# Shaping an antibody Fv against RteC

The starting design is an antibody Fv modelled against a largely helical surface of the RteC protein from Prevotellaceae. Nothing here comes from a binding experiment: structures and outcomes alike are computed predictions.

Target sequence: MSNKRDLKRTINYICSDLFAECIAASLYSGEPDQENVKALLASILNIHTNYICRISHPEPGVEKKLYFKNLIKNFNKDVSEVIDQINAMQ

Starting design: VH: EVQLVESGGGLVQPGGSLRLSCAASGFRFSETNIHWVRQAPGKGLEWVASIDENEDEESYADSVKGRFTISADTSKNTAYLQMNSLRAEDTAVYYCARWFYLIGADEYSPGVLTTYWGQGTLVTVSS VL: DIQMTQSPSSLSASVGDRVTITCRASQSVGSSLAWYQQKPGKAPKLLIYSADILRSGVPSRFSGSRSGTDFTLTISSLQPEDFATYYCQQVAFTPRTFGQGTKVEIK

In silico complex, binder last:
Amino acid sequence: MSNKRDLKRTINYICSDLFAECIAASLYSGEPDQENVKALLASILNIHTNYICRISHPEPGVEKKLYFKNLIKNFNKDVSEVIDQINAMQ
Amino acid sequence: EVQLVESGGGLVQPGGSLRLSCAASGFRFSETNIHWVRQAPGKGLEWVASIDENEDEESYADSVKGRFTISADTSKNTAYLQMNSLRAEDTAVYYCARWFYLIGADEYSPGVLTTYWGQGTLVTVSS
Amino acid sequence: DIQMTQSPSSLSASVGDRVTITCRASQSVGSSLAWYQQKPGKAPKLLIYSADILRSGVPSRFSGSRSGTDFTLTISSLQPEDFATYYCQQVAFTPRTFGQGTKVEIK
């Protein structure tokens, strides 16, 4: 990822995939907890909105390379946690 | 809870063929991003093949290239490993594992998360 | 192909010990490295991804670090349930090679 536009595109793609995974999991499981499904979908949307905003409006006082390195690590951690929650859905 | 279940292992003669299946239980694939990883008796883990739905690509270890084919059938919630021209060296427990894209954190992409593994199926290649 | 050289091949330690396992890549793989735990007769279990990110649900006594092409898995206070074989895997390039494994035995 060499620029903000490419990073945003990748985040859009990953969050879209997570959303589709959550929908697919909820339809397959037969009797999913609908409040849990709603919470996961909302969490994915919040992750998407939050990270797009933080790319567009970097925090002042942090060196640019370190800021985006940490942003990427935090995004990957949030994605991993959402994947685990999707897979635990029953 | 999501579980991956491998099947199709067994005893086969050298030169024979087997088809392994990797089915998701309690979960439907929206993407078919699967690794096959094998472990010979008493040995370490060896990556065998991967399928990447996003790039419409498959990749293989040199030791199996031309003999093994990874594929997926999303309508059956299943990935496959077709193994042809089997050799004694292919004797192993075969695991399937689900993988997901992450963002690469540095100059060396991709970011990959390999998290859910099946319990394995044994393939024995012996005369 | 990238060689992943893992050391030691085995070790013995007591409950409470600090255990360090290392993995060296034959060329740079960035942070694209994972650590797995495998118990006899079981599938591998992901502990750490992206070199230093602990998977959710994995105890905080596990940690990972990177210095260039050298990667370290540390167990800060070994517990009886940590008896297992540990593998590193680089995921930057195909083939996505594993280290040969480190067997950890509890005295």

Numbering runs sequentially along each chain rather than by an antibody scheme. Binder residues are marked VH or VL, and unmarked residues belong to the target.

In CDR-H3, VH Phe100 rests on Ile83, VH Leu102 on Asn76 and Val79, and VH Ile103 among Leu7, Ile11, Ile72 and Phe75. Around this mostly nonpolar centre, salt bridges join VH Arg98 to Glu21, VL Asp52 to Lys73 and VL Arg55 to Asp84. Each mutant is built from, and compared with, the best design so far, called the template.

## VH Leu102Phe

What happens when an aromatic ring replaces this CDR-H3 leucine?

Result: A large predicted loss, so the template stays. The leucine lies against Asn76 and Val79, whereas the mutant cannot be placed reliably on the target. The rigid ring may fit that spot poorly.

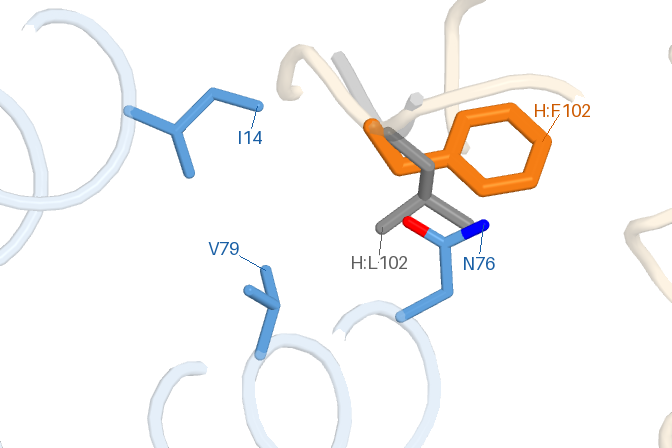
VH Leu102Phe, with the old side chain in gray, the new one in orange, and target Ile14, Asn76 and Val79 in blue. The close-ups each come from a single predicted structure, whose polar contacts are dashed; only those that persist from model to model count as bonds in the text.

## VL Tyr49Arg

How does arginine fare in place of a framework tyrosine beside CDR-L2?

Result: The mutant scores far below the template and is dropped. Tyrosine both leans on Ser80 and hydrogen-bonds to it. No dependable arrangement emerges with arginine, whose flexible, charged chain may be a poor stand-in for a flat ring.

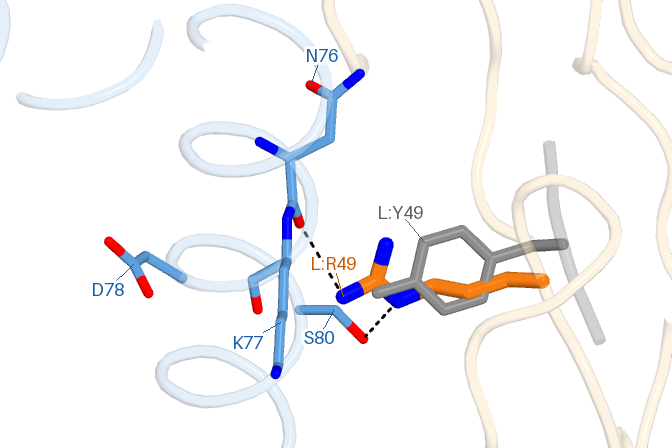
VL Tyr49Arg near target Asn76, Lys77 and Ser80.

## VH Ser30Asn + VH Phe100Gly

What follows from putting asparagine in CDR-H1 and glycine in CDR-H3?

Result: The pair is predicted to be very harmful and is discarded. In the template, the serine touches Ala20 and hydrogen-bonds to Glu21, while the phenylalanine covers Ile83. The mutant's placement is uncertain. Losing the ring is a plausible cause, but the two effects cannot be separated.

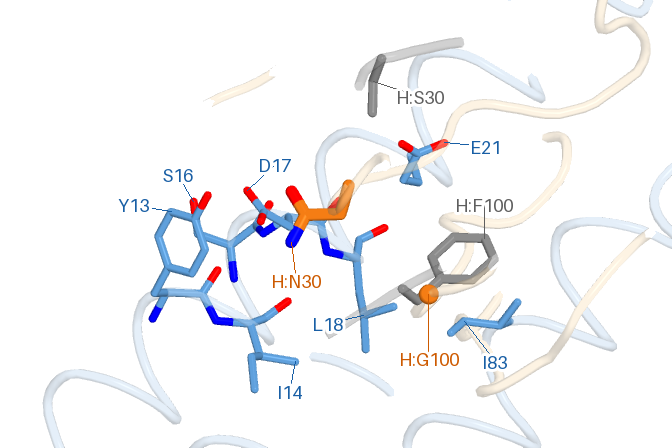
VH Ser30Asn + VH Phe100Gly laid onto the template's pose, near target Asp17, Glu21 and Ile83.

## VH Ser30Arg

What does a long, positive side chain do at this CDR-H1 position?

Result: It is predicted to be harmless but no better, and serine stays. Arginine keeps the Ala20 contact, makes a backbone hydrogen bond with Glu21 and adds a salt bridge to Asp17. The bridge may only repay the cost of immobilizing arginine and stripping away its water.

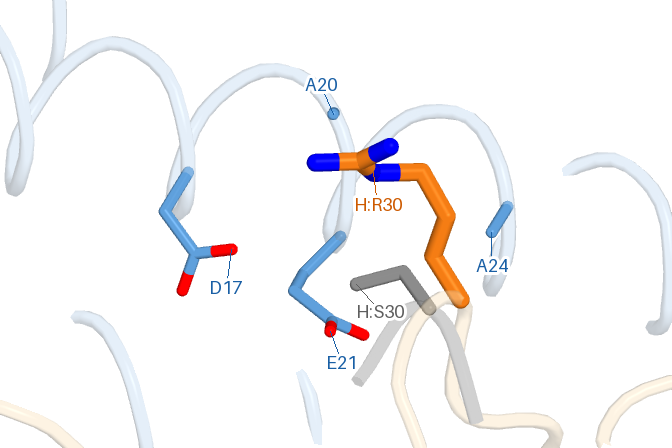
VH Ser30Arg beside target Asp17, Ala20 and Glu21.

## VH Arg28Asn + VH Leu102Phe

How does VH Leu102Phe behave alongside a new asparagine in CDR-H1?

Result: The mutant is far inferior by the score and is set aside. Asparagine keeps the arginine's contact with Tyr28 and adds Ala24. Phenylalanine reaches Asn76 but loses Val79, and VH Tyr116 loses its hydrogen bond to Asn87, though other contacts appear. Since VH Leu102Phe also fares badly alone, it is the likelier cause.

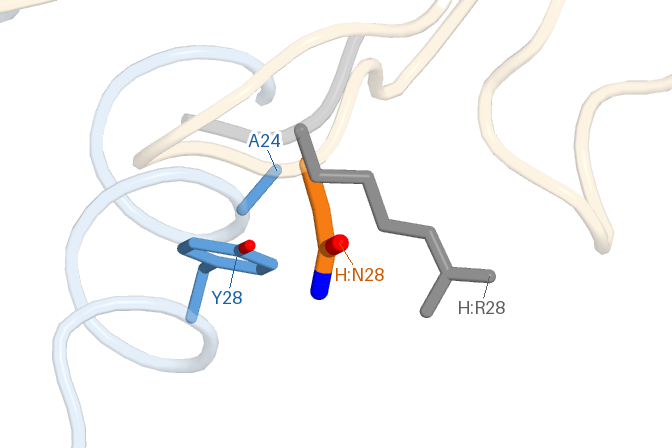
VH Arg28Asn beside target Ala24 and Tyr28.

## VH Ala105Met

Does it matter if this CDR-H3 alanine grows into methionine?

Result: The mutant scores about level with the template, which stands. Alanine only grazes Ile72, while methionine lies along Ile72 and Lys73. Added contact does not automatically bring a predicted gain.

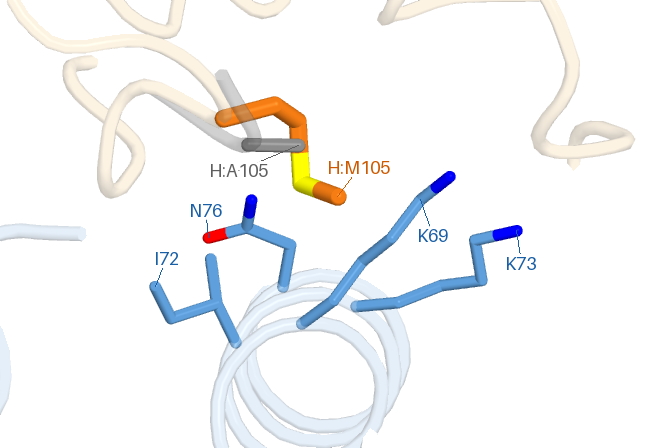
VH Ala105Met near target Ile72 and Lys73.

## VH Glu31Leu + VH Tyr108Gly

What comes of removing a CDR-H1 charge and a CDR-H3 ring together?

Result: A predicted gain, and the double mutant becomes the template. The glutamate makes a backbone hydrogen bond with Glu21 but sits close to Asp17, another negative charge. Leucine has no lasting target contact, nor does either residue at VH position 108. Relief of repulsion is a reasonable inference, although neither substitution is tested alone.

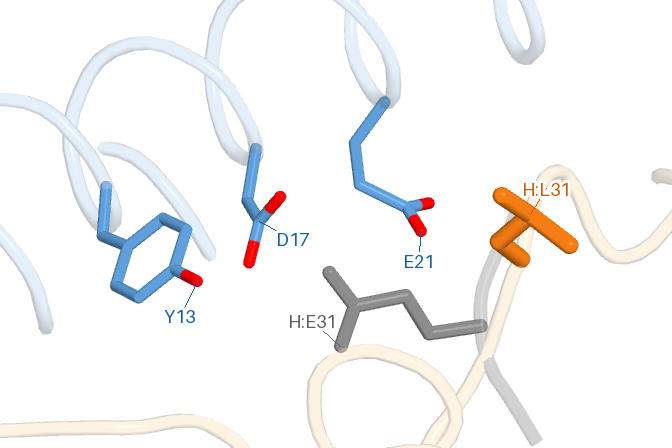
VH Glu31Leu near target Tyr13, Asp17 and Glu21.

## VH Phe100Ile

How does a branched hydrophobic side chain compare with an aromatic one in CDR-H3?

Result: Isoleucine is predicted to destabilize the complex greatly and is rejected. Phenylalanine sits against Ile83, but the mutant finds no convincing position on the target. Being nonpolar is apparently not enough here.

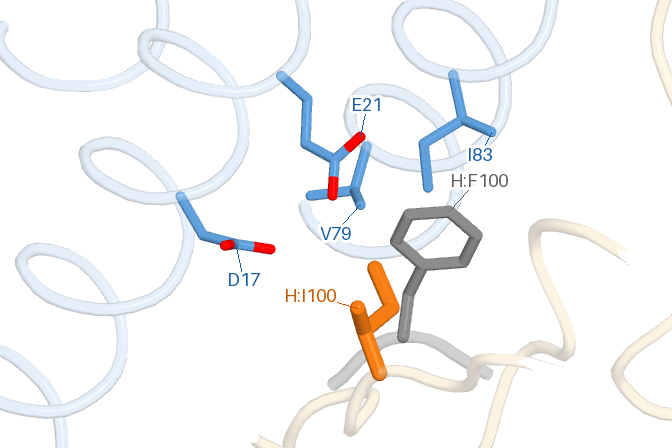
VH Phe100Ile near target Glu21, Val79 and Ile83.

## VH Tyr101Asp

What if the next residue in CDR-H3 becomes aspartate?

Result: The mutant scores below the template, so tyrosine remains. Its ring lies against Ile14, which aspartate hardly reaches. The substitution probably gives up nonpolar contact while bringing a negative charge toward Asp17.

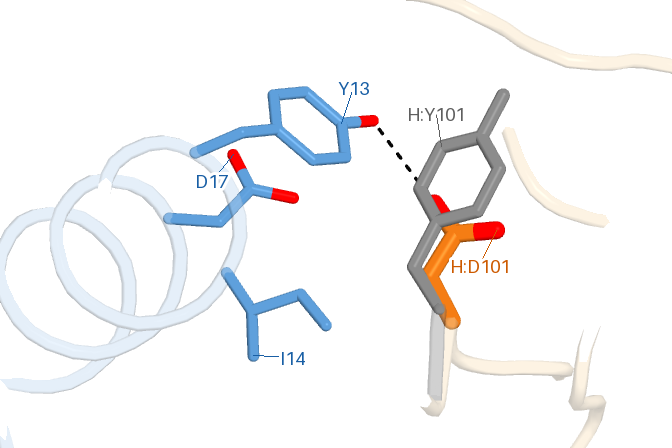
VH Tyr101Asp beside target Tyr13, Ile14 and Asp17.

## VL Arg55Lys

Does exchanging one positive residue for another in CDR-L2 make a difference?

Result: Lysine is predicted to be helpful and joins the template. It preserves the arginine's salt bridge to Asp84 and adds a hydrogen bond to Ser80. Its compact amino group seems well placed to serve both residues, which lie a helical turn apart.

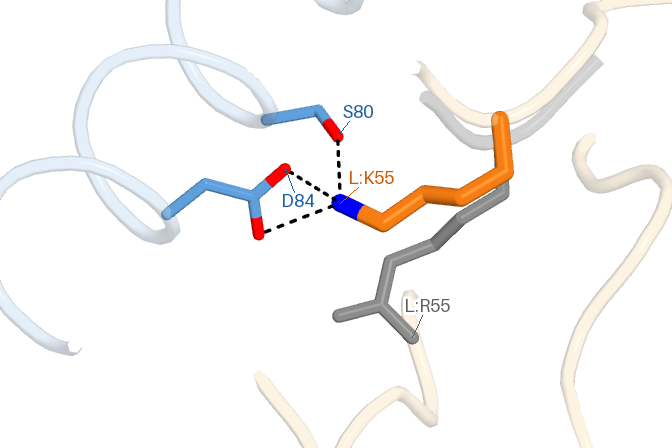
VL Arg55Lys with target Ser80 and Asp84.

## VH Tyr116Lys

What is the effect of lysine at the end of CDR-H3?

Result: A predicted loss, leaving the template unchanged. Tyrosine hydrogen-bonds to Asp84 and rests against Asn87, whereas lysine holds no steady contact. An acidic residue nearby does not guarantee a salt bridge.

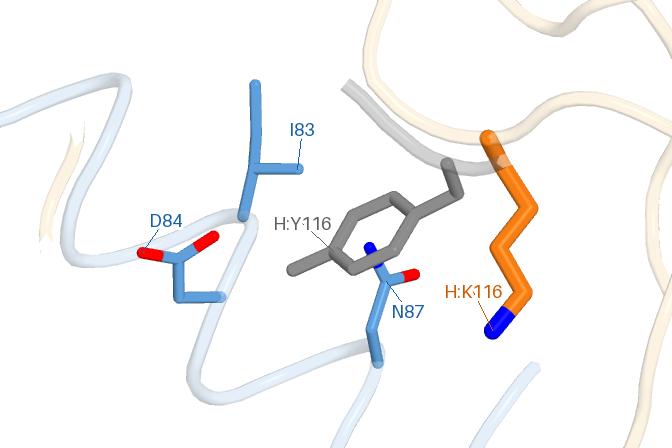
VH Tyr116Lys near target Ile83, Asp84 and Asn87.

## VL Tyr49Arg + VL Asp52Glu

How does the framework arginine fare together with a longer acid in CDR-L2?

Result: This pair scores far below the template and is not kept. Arginine touches Ser80, as tyrosine does, and hydrogen-bonds to it, but glutamate loses the aspartate's bridge to Lys73. VH Leu113 and VL Lys55 also lose their Ser80 interactions, and VH Tyr116 its bond to Asp84. Arginine may be disturbing its neighbours, consistent with its poor showing alone; the glutamate's share is unknown.

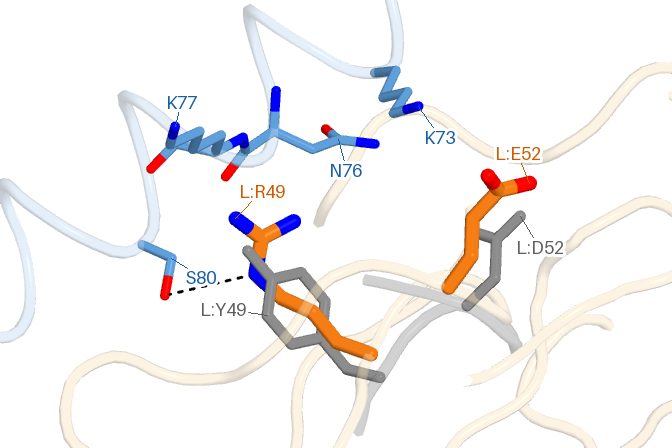
VL Tyr49Arg + VL Asp52Glu near target Lys73, Lys77 and Ser80.

## VH Phe100Ile on the current template

What does this substitution do now that VL Lys55 is present?

Result: Again a large predicted loss, and phenylalanine stays. Isoleucine retains the Ile83 contact, joined by VH Thr115, but VH Leu102 leaves Val79 and VH Tyr116 loses its bond to Asp84. The ring may therefore help position the surrounding loop.

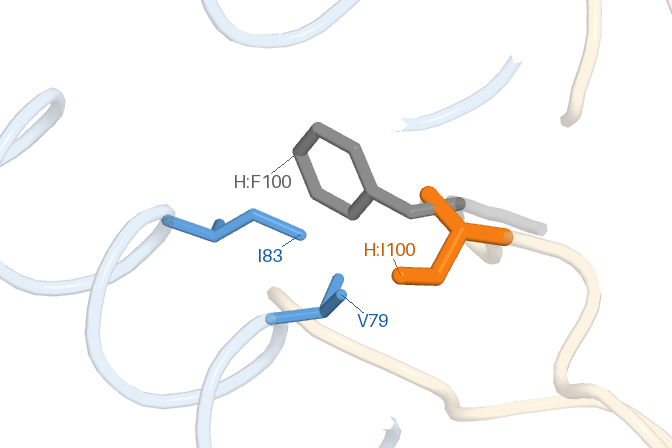
VH Phe100Ile beside target Val79 and Ile83.

## VH Leu102Gly

What happens with no side chain at this CDR-H3 position?

Result: The mutant is inferior by the score, so leucine is retained. Glycine loses Val79 and only brushes Asn76. The Fv shifts, bringing VH Leu113 onto those residues but breaking the bridge from VH Arg98 to Glu21. With both larger and smaller replacements disfavored, leucine appears well sized for the site.

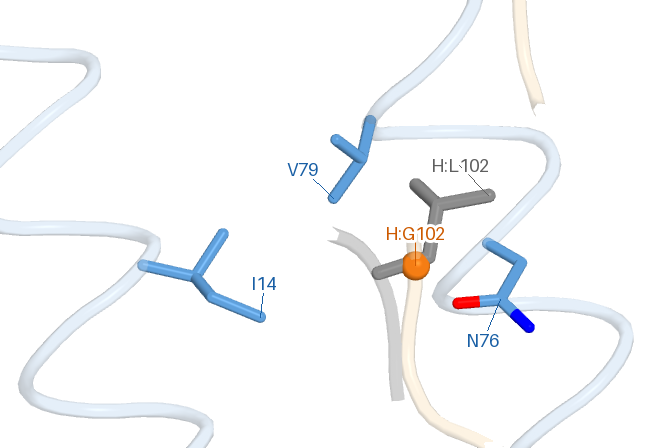
VH Leu102Gly near target Ile14, Asn76 and Val79.

## VH Pro110Phe

How does the design respond when a CDR-H3 proline becomes phenylalanine?

Result: The substitution is predicted to stabilize the complex and is carried forward. Proline has no persistent target contact, while phenylalanine settles against Thr10, Tyr13 and Ile14. Elsewhere, VH Glu55 meets Tyr13, VH Glu107 meets Leu7, and VL Ser50 hydrogen-bonds to Asn76. Burying nonpolar helix surface probably contributes, as may freeing the backbone from proline.

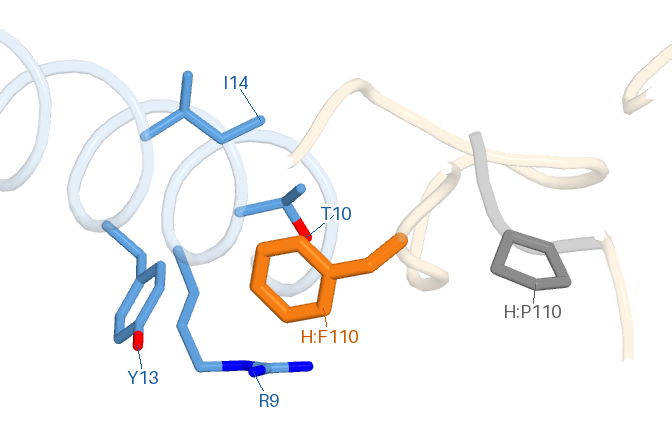
VH Pro110Phe with target Thr10, Tyr13 and Ile14.

## The final design

The best design carries VH Glu31Leu + VH Tyr108Gly + VH Pro110Phe + VL Arg55Lys. It scores far above the start, and its interface is predicted with confidence.

Final sequence: VH: EVQLVESGGGLVQPGGSLRLSCAASGFRFSLTNIHWVRQAPGKGLEWVASIDENEDEESYADSVKGRFTISADTSKNTAYLQMNSLRAEDTAVYYCARWFYLIGADEGSFGVLTTYWGQGTLVTVSS VL: DIQMTQSPSSLSASVGDRVTITCRASQSVGSSLAWYQQKPGKAPKLLIYSADILKSGVPSRFSGSRSGTDFTLTISSLQPEDFATYYCQQVAFTPRTFGQGTKVEIK

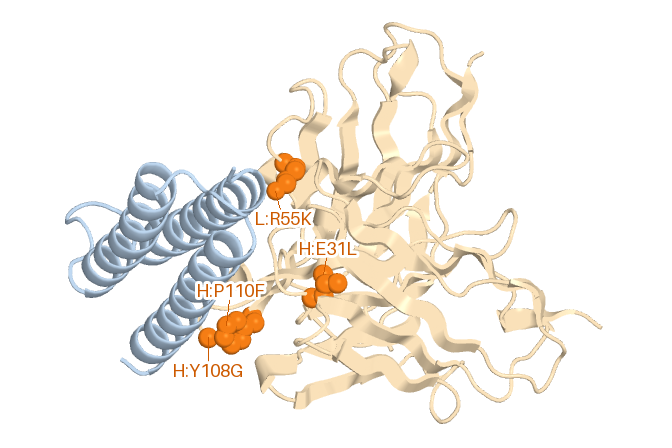
The final complex, with the target in pale blue, the binder in pale orange and side chains that differ from the start as orange spheres.

## What RteC wants from a binder

The predictions favor a hydrophobic CDR-H3 with particular shapes: aromatic VH Phe100 on Ile83, medium-sized VH Leu102 on Asn76 and Val79, and the rings of VH Tyr101 and VH Phe110 on Tyr13 and Ile14. VH Ile103 occupies the nonpolar patch around Ile11 and Phe75, and in the final model VH Phe29 lies against Ile83 and Ile86, though neither position is varied.

Around that centre, they favor VH Tyr116 at Asp84 and Asn87, VL Tyr49 at Ser80, and VL Lys55 linking Ser80 with Asp84. The salt bridges from VH Arg98 to Glu21 and VL Asp52 to Lys73 look worth preserving, although neither is tested in isolation.

The predictions argue against resizing the central side chains, replacing the interface tyrosines with charged residues and, more tentatively, placing negative charge near Asp17. Extra contacts from VH positions 30 and 105 bring no clear predicted gain.